# A two-helix minibinder for the Caldisphaera TrmB C-terminal domain-containing protein

Target sequence: MQYNDLKRDLGKAIEVAKSLKKPRINDNILIISDYMSRSAGKILYISLLSSGKKATLLTPTESVEYSLPYYEHFNSVIVFSSNSKDSRSVHAAEVSRLMNLEVNFISPKMEDALEERLEYLNVNRILVDSKTPVIVNSIASLLWIPEDLGDRYERIKREIDDLENSYDWLINKYGSSIEKMKNLNEEFVMFYTPSTEAGAIYCYNIIQNCIFILPIELLSNKIKYRKYLLTSSVDSSDFKDLILMLKMGYLDNEVIEFNTDPITAGLYSMLLISLISNKLI

Starting binder sequence: MRERFDRILKKFQDAVARLKDDYKRGRGIRSDSEYRRRFRDTVREYEKDRDEVLREKRRRERQ

Predicted structure:
């Protein structure tokens, strides 16, 4: 995929995300996201916590088995899914409705059987009509962050308004790292910090040589692969010792640090991986 | 068809609410594992009723 095609596809993803009806976002919500939708879930989760609201971020299985049967105080549920075959997210939506919780279900059109199960649940269905639902979900979540973040909201809003230029910005700032990773012919491990987990997940799914993803706390000299790290400047302050250890490793390791808000760092990390792979999903 | 699904949903919302209240108040449920089993059974019964209505919907659409 050529760079101009990536820019066009990102532009289309932004348009789709902007067209989605914003769900009602209450205090004390349950955010359910499957693995690929983790970015969208994390963006909303971090933004709500940063605004002083209660939020819970769980996988479909965690929601169904560990939370919904016991906890009575969620005001509503938001489900992000990016896979038309994601039966676990549909099941979590069903259990949420059995708990009489308002559900917003954000996904592409599901397979006929799954969509049929959703049709009659009285969920607020938000259809993501896109070939890049993972990115659309993440952008949509970013568009939906609470306004009561104040000046921080306004700064992030300006980043969102310029989002279509993100690839140019990333190439300008991280171009040498992007070229190194494009030309890498060996297997590697992608480490992440809390705000960049989404980029690592994205990397694992679209770059074949990415054989593991791990939180930076699991850095170990037992790991003999080339090691890369996605992090943000906010996260990096807590992990300076581990980052130093990674940089001083005997393999040619690479740290990519985003100096953006931790709310946006996950999305930019995904877009960086998109540039390296020449794919967008 | 909508009315049937609304009745099924309400039926099982009520069943789940009663089960949670029984667990909270210690009525007839002696352990967490028993509660989890009954919760899963209630969800499974919802799925059976759901599937019956969906099969009937498919039959009508074939006519």
């Amino acid at each position: 995929m050529q760079y101009n095609d990536l820019k066009r596809d990102l532009g289309k993803a932004i348009e789709v995300a902007k067209s989605l009806k914003k769900p009602r976002i209450n205090d004390n919500i349950l955010i359910i996201s499957d693995y690929m939708s983790r970015s969208a879930g994390k963006i909303l989760y971090i933004s709500l916590l940063s605004s002083g609201k209660k939020a819970t971020l769980l996988t479909p299985t965690e929601s169904v088995e560990y939370s919904l049967p016991y906890y009575e105080h969620f005001n509503s549920v938001i489900v992000f899914s990016s896979n038309s075959k994601d039966s676990r997210s549909v099941h979590a939506a069903e259990v949420s409705r059995l708990m009489n919780l308002e559900v917003n279900f954000i996904s592409p059109k599901m397979e006929d059987a799954l969509e049929e199960r959703l049709e009659y649940l009285n969920v607020n269905r938000i259809l993501v009509d896109s070939k890049t639902p993972v990115i659309v979900n993440s952008i949509a979540s970013l568009l939906w962050i609470p306004e009561d973040l104040g000046d921080r909201y306004e700064r992030i809003k300006r980043e969102i308004d310029d989002l279509e230029n993100s690839y140019d910005w990333l190439i300008n700032k991280y171009g040498s790292s992007i070229e190194k990773m494009k030309n890498l012919n060996e297997e590697f491990v992608m480490f992440y910090t809390p705000s960049t987990e989404a980029g690592a997940i994205y990397c694992y799914n679209i770059i074949q040589n990415c054989i593991f993803i791990l939180p930076i706390e699991l850095l170990s000299n037992k790991i003999k692969y080339r090691k890369y790290l996605l992090t943000s400047s906010v996260d990096s302050s807590d992990f300076k010792d581990l980052i130093l250890m990674l940089k001083m490793g005997y393999l040619d390791n690479e740290v990519i640090e985003f100096n953006t808000d931790p709310i946006t760092a996950g999305l930019y990390s995904m877009l960086l991986i998109s540039l390296i792979s020449n794919k967008l999903i | 068809m909508r009315e049937r699904f609304d009745r099924i949903l309400k039926k099982f919302q009520d069943a789940v609410a009663r089960l949670k209240d029984d667990y909270k108040r210690g009525r007839g449920i002696r352990s967490d594992s028993e509660y989890r089993r009954r919760f899963r059974d209630t969800v499974r019964e919802y799925e059976k009723d759901r599937d019956e209505v969906l099969r009937e919907k498919r039959r009508r659409e074939r006519q």

## The site

The target is a transcription regulator TrmB C-terminal domain-containing protein from Caldisphaera, and the sequence shown may be one domain of it. The site spans Glu65 and the loop from Leu68 to Glu72, a helix running from His91 to Met99, and a helical stretch from Glu116 to Leu121, with Asn100 and Asn122 in adjoining loops. The binder lays two helices across it. The binder has 63 residues, so any higher residue number belongs to the target.

None of these binders has been made or assayed, and all structures and outcomes are computed. Each round mutates the parent sequence, meaning the best design so far, and is compared with it.

## Both helices along the site

Round 1 makes L54V, and the predicted effect is strongly negative. The binder's Leu54, in helix 2, rests against target Glu116, whereas valine touches Tyr120 instead. In helix 1, Arg2 loses its hold on Tyr120 and Asn122. A short, β-branched residue may fill this space poorly and shift the binder. The parent sequence stays.

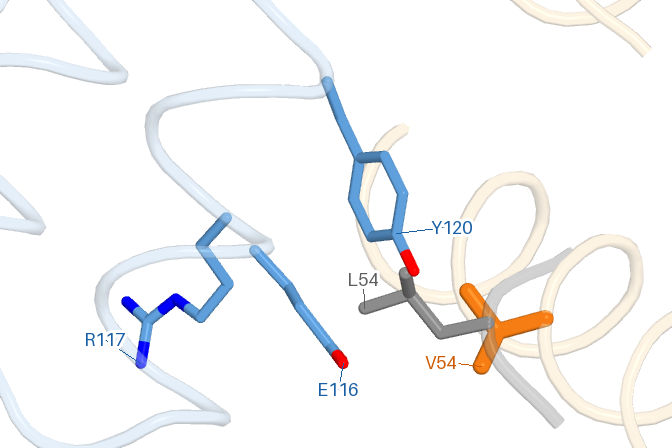
L54V beside target Glu116, Arg117 and Tyr120, with the old side chain in gray, the new one in orange and target residues in blue. Here and below, any dashes link polar atoms that lie close in one sampled model; some don't hold up in repeat predictions, and the text doesn't count them.

Round 2 combines L9V, Y23F and Y35H, giving what is expected to be a weaker binder. In helix 1, position 9 moves from target Arg97 to Leu98, and Phe23 lacks the steady contact Tyr23 makes with Tyr70. In helix 2, His35 keeps the hydrogen bond to the Pro69 backbone and the contact with Tyr70, but no longer packs against Pro69. Thinner packing may explain the result, though no single mutation can be blamed. All are dropped.

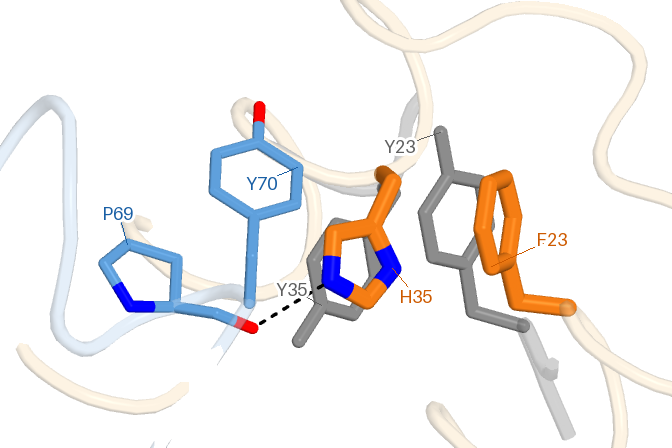
Y35H and Y23F next to target Pro69 and Tyr70.

Round 3 brings F5I, Q13R and E47S, which together are computed to be very unfavorable. Ile5 still touches target Tyr120, but without an aromatic ring. Arg13 keeps glutamine's hydrogen bonds to the Arg97 backbone and Asn100, while placing a positive charge near Arg97. Ser47 removes a likely repulsion from Glu94 and makes no steady contact. Any relief there seems outweighed, and the set is discarded.

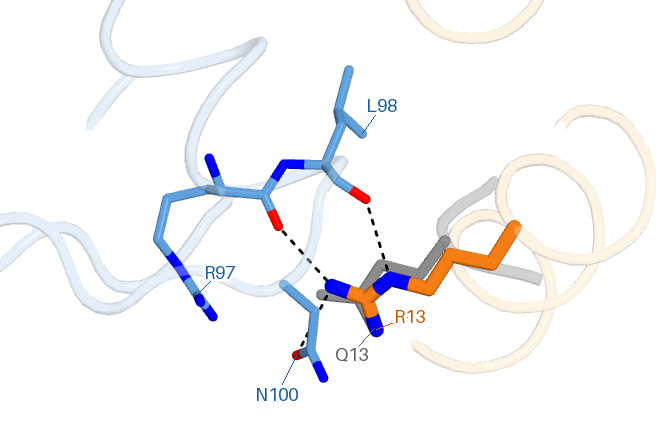
Q13R among target Arg97, Leu98 and Asn100.

## The loop around Tyr70

In round 4, K20R has a positive predicted effect. Lys20, in helix 1, hydrogen-bonds to the target's Leu68 backbone and lies against Pro69 and Met99. Arginine instead bonds to the Tyr70 backbone, packs along Tyr70 and Glu72, and forms a salt bridge with Glu72. Its longer reach and broad charged group plausibly suit this loop, even though binder Arg36 loses its hydrogen bond to Tyr70. K20R enters the parent sequence.

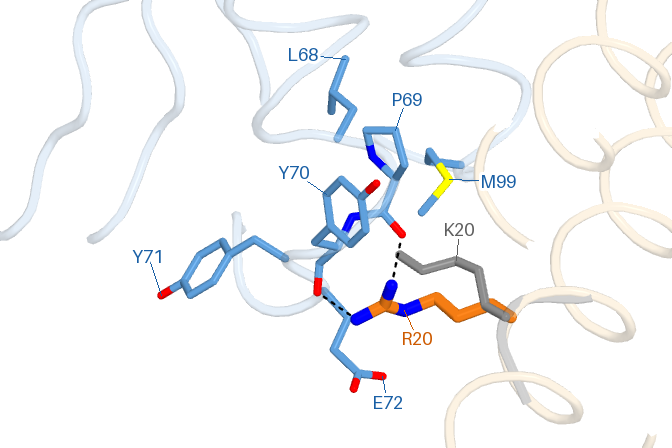
K20R with target Leu68, Pro69, Tyr70, Tyr71, Glu72 and Met99.

## The central helix and the flanking contacts

Round 5 joins Q13R, Y46N and R50W, and a much weaker binder is expected. Arg13 again sits near target Arg97. In helix 2, Asn46 hydrogen-bonds to Glu94 but gives up tyrosine's packing on Glu94 and Leu98. Trp50 lies against Tyr120, sacrificing arginine's salt bridge to Glu94. Each is a plausible cost, and none is kept.

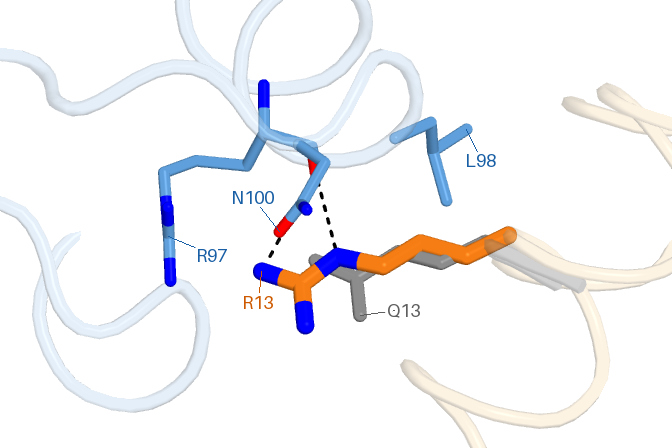
Q13R with target Arg97, Leu98 and Asn100.

Round 6 tests R2Q, which is computed to be about neutral. Near the start of helix 1, glutamine preserves the packing on target Tyr120 and the hydrogen bond to Asn122, while the backbone partner switches from Glu119 to Tyr120. A positive charge appears unnecessary here. The parent sequence retains Arg2.

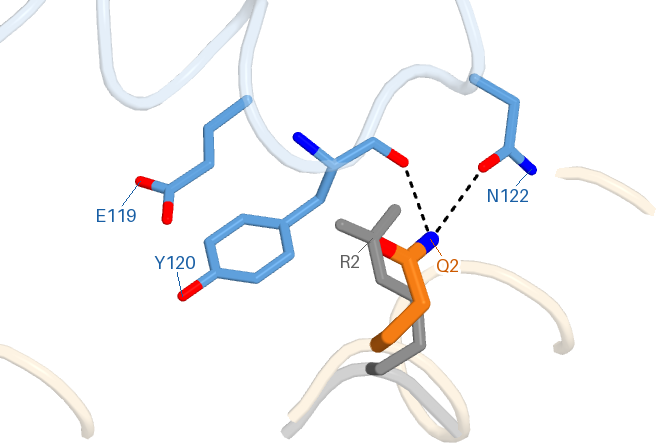
R2Q near target Glu119, Tyr120 and Asn122.

For round 7, with F5L, F39L and R40V, the predicted effect is negative. Leu5 stays on target Tyr120 and adds a hydrogen bond to it involving the backbone. In helix 2, Phe39 nestles among Pro69, Val95 and Met99, but leucine leaves that hydrophobic patch for Tyr71. Val40 touches Pro69 and cannot replace the salt bridge to Glu65. Binder Gln13 also lets go of Asn100. These losses probably add up, and the mutations are set aside.

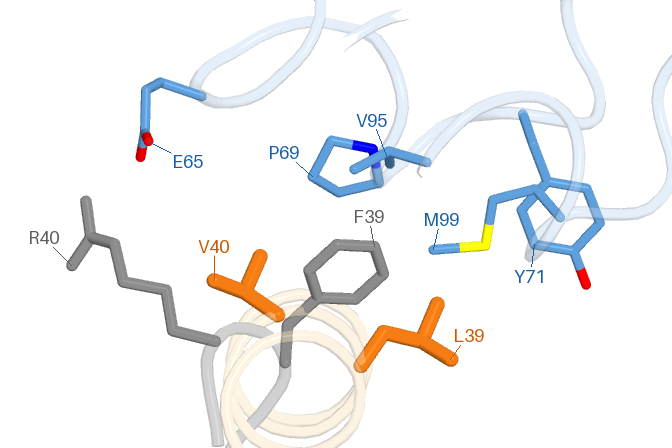
F39L and R40V with target Glu65, Pro69, Tyr71, Val95 and Met99.

Round 8 introduces R2H, Y23F and D32N, a combination computed to be unfavorable. His2 packs on target Tyr120 but loses the hydrogen bonds to Glu119 and Asn122. Phe23 and Asn32 preserve their predecessors' contacts with Tyr70. Position 2 shows the clearest loss, although the round does not isolate it. The parent sequence is unchanged.

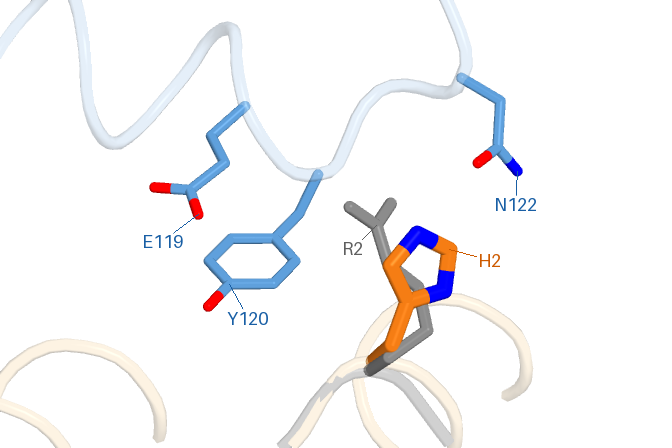
R2H beside target Glu119, Tyr120 and Asn122.

R40K, in round 9, leaves predicted binding essentially the same. Lysine forms the salt bridge to target Glu65 just as arginine does, suggesting that either positive side chain serves. Arg40 remains.

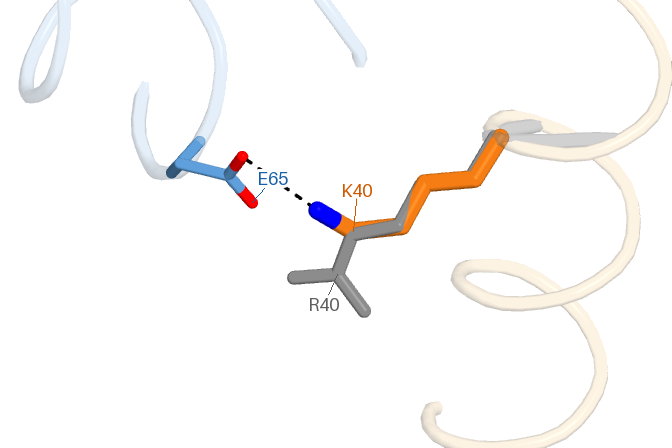
R40K opposite target Glu65.

## The Glu116–Tyr120 surface and neighboring Glu94

Round 10 combines R2Q, V53F and L54F, and the result is expected to be a stronger binder. Gln2 packs on target Tyr120 and bonds to its backbone, this time without reaching Asn122. Val53 has no steady contact, whereas Phe53 reaches Tyr120. Leu54 touches Glu116 and Tyr120 in this parent sequence, and Phe54 extends that contact to Arg117. Elsewhere, binder Leu9 meets Leu121, Tyr46 hydrogen-bonds to Glu94, and Glu47 is no longer close to Glu94.

Since R2Q alone is neutral, the added aromatic packing is the likelier source of the gain, though the two phenylalanines cannot be separated. All three mutations carry forward.

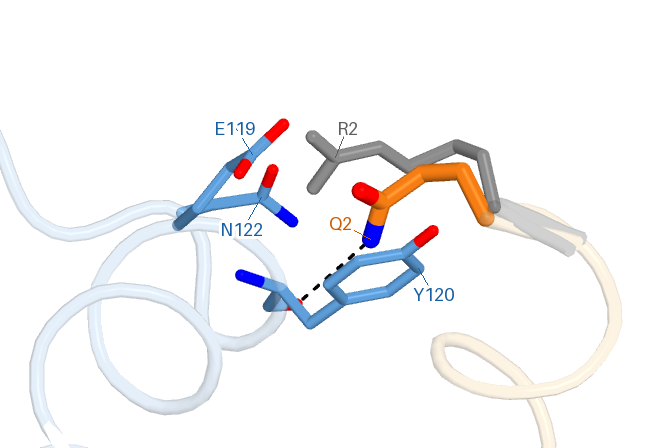
R2Q with target Glu119, Tyr120 and Asn122.

Round 11 reverses a charge with R50E, and its predicted effect is negative. The binder's Arg50 pairs with target Glu94 while sitting near the like-charged Arg117. Glutamate inverts this, pairing with Arg117 but facing Glu94. Binder Asp51 also bridges to Arg117, yet Glu47 comes close to Glu94 again and Tyr46 loses its hydrogen bond there. Satisfying Glu94 appears to matter more than satisfying Arg117, so Arg50 stays.

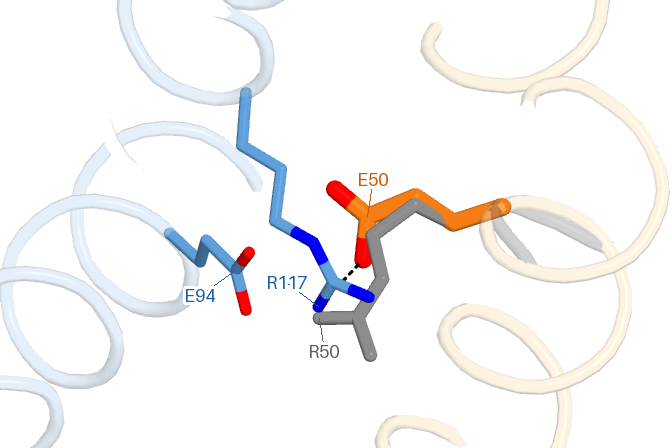
R50E between target Glu94 and Arg117.

## Hydrophobic and aromatic contacts across the site

Round 12's F39W is computed to make little difference. Tryptophan keeps the contacts with target Pro69 and Met99 but loses Val95. The patch seems to accept a larger ring without rewarding it, and Phe39 is retained.

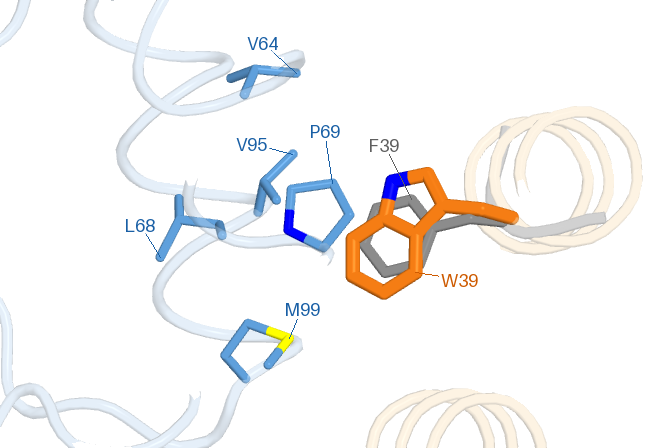
F39W with target Val64, Leu68, Pro69, Val95 and Met99.

With D32P in round 13, the binder is expected to be about as strong as before. Proline abandons Asp32's hydrogen bond and packing with target Tyr70, and binder Tyr23 loses Tyr70 too. The contacts do not explain the lack of a penalty, unless these particular ones contribute little. The mutation is not adopted.

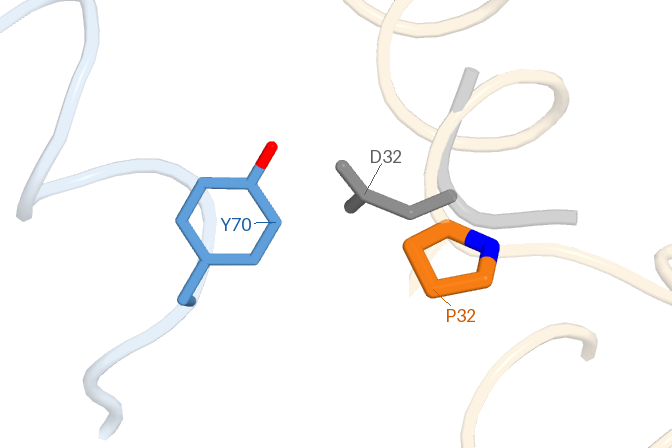
D32P near target Tyr70.

Round 14 makes F5V, which is computed to be highly unfavorable. The binder's Phe5 now spans target Tyr120 and Leu121, while valine reaches only Tyr120. Gln2 also loses Tyr120, and Leu9 loses Leu121. The ring probably anchors this end of helix 1, consistent with the poor showing of the sets containing isoleucine or leucine here. Phe5 stays.

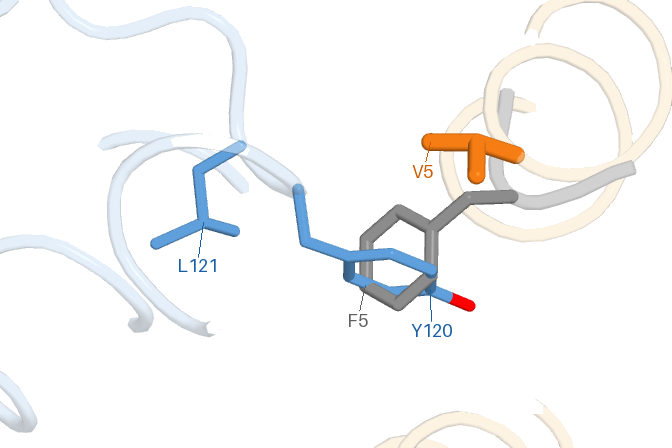
F5V against target Tyr120 and Leu121.

## The resulting interface

The best design comes from round 10 and carries R2Q, K20R, V53F and L54F. It is expected to be a stronger binder than the starting design, and its interface is confidently predicted. In this model, binder Arg20 packs on target Glu72 and Met99, while Lys24 supplies the salt bridge to Glu72.

Final binder sequence: MQERFDRILKKFQDAVARLRDDYKRGRGIRSDSEYRRRFRDTVREYEKDRDEFFREKRRRERQ

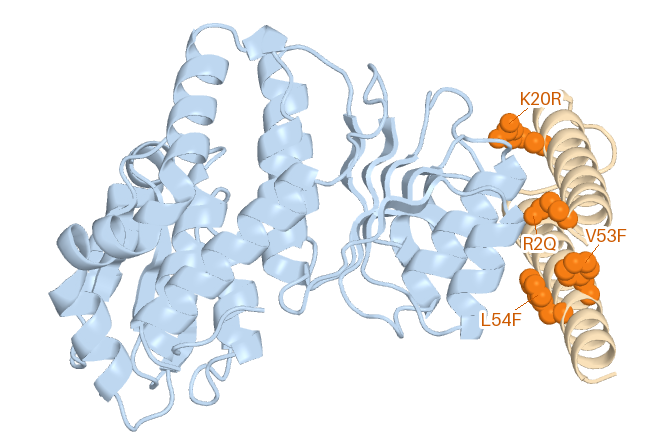
The whole final complex, with the target in pale blue, the binder in pale orange and side chains that differ from the start as orange spheres.

## What the predictions favor

The predictions favor large hydrophobic side chains around target Tyr120: phenylalanine at binder position 5 and, as a pair, at 53 and 54. Valine at 5 or 54 is the clearest thing to avoid. Position 39 suits an aromatic ring against Pro69 and Met99. Tyr35 on Pro69 and Tyr46 on Leu98 also look worth keeping, though both are changed only alongside other mutations.

Among polar positions, the models favor arginine at 20 by the Glu72 loop, arginine at 50 opposite Glu94, and either arginine or lysine at 40 opposite Glu65. Position 2 accepts arginine or glutamine, and position 32 tolerates losing its contact. Avoid a negative charge at 50, and be wary of arginine in place of Gln13 beside target Arg97, a mutation seen only in combinations predicted to bind much more weakly.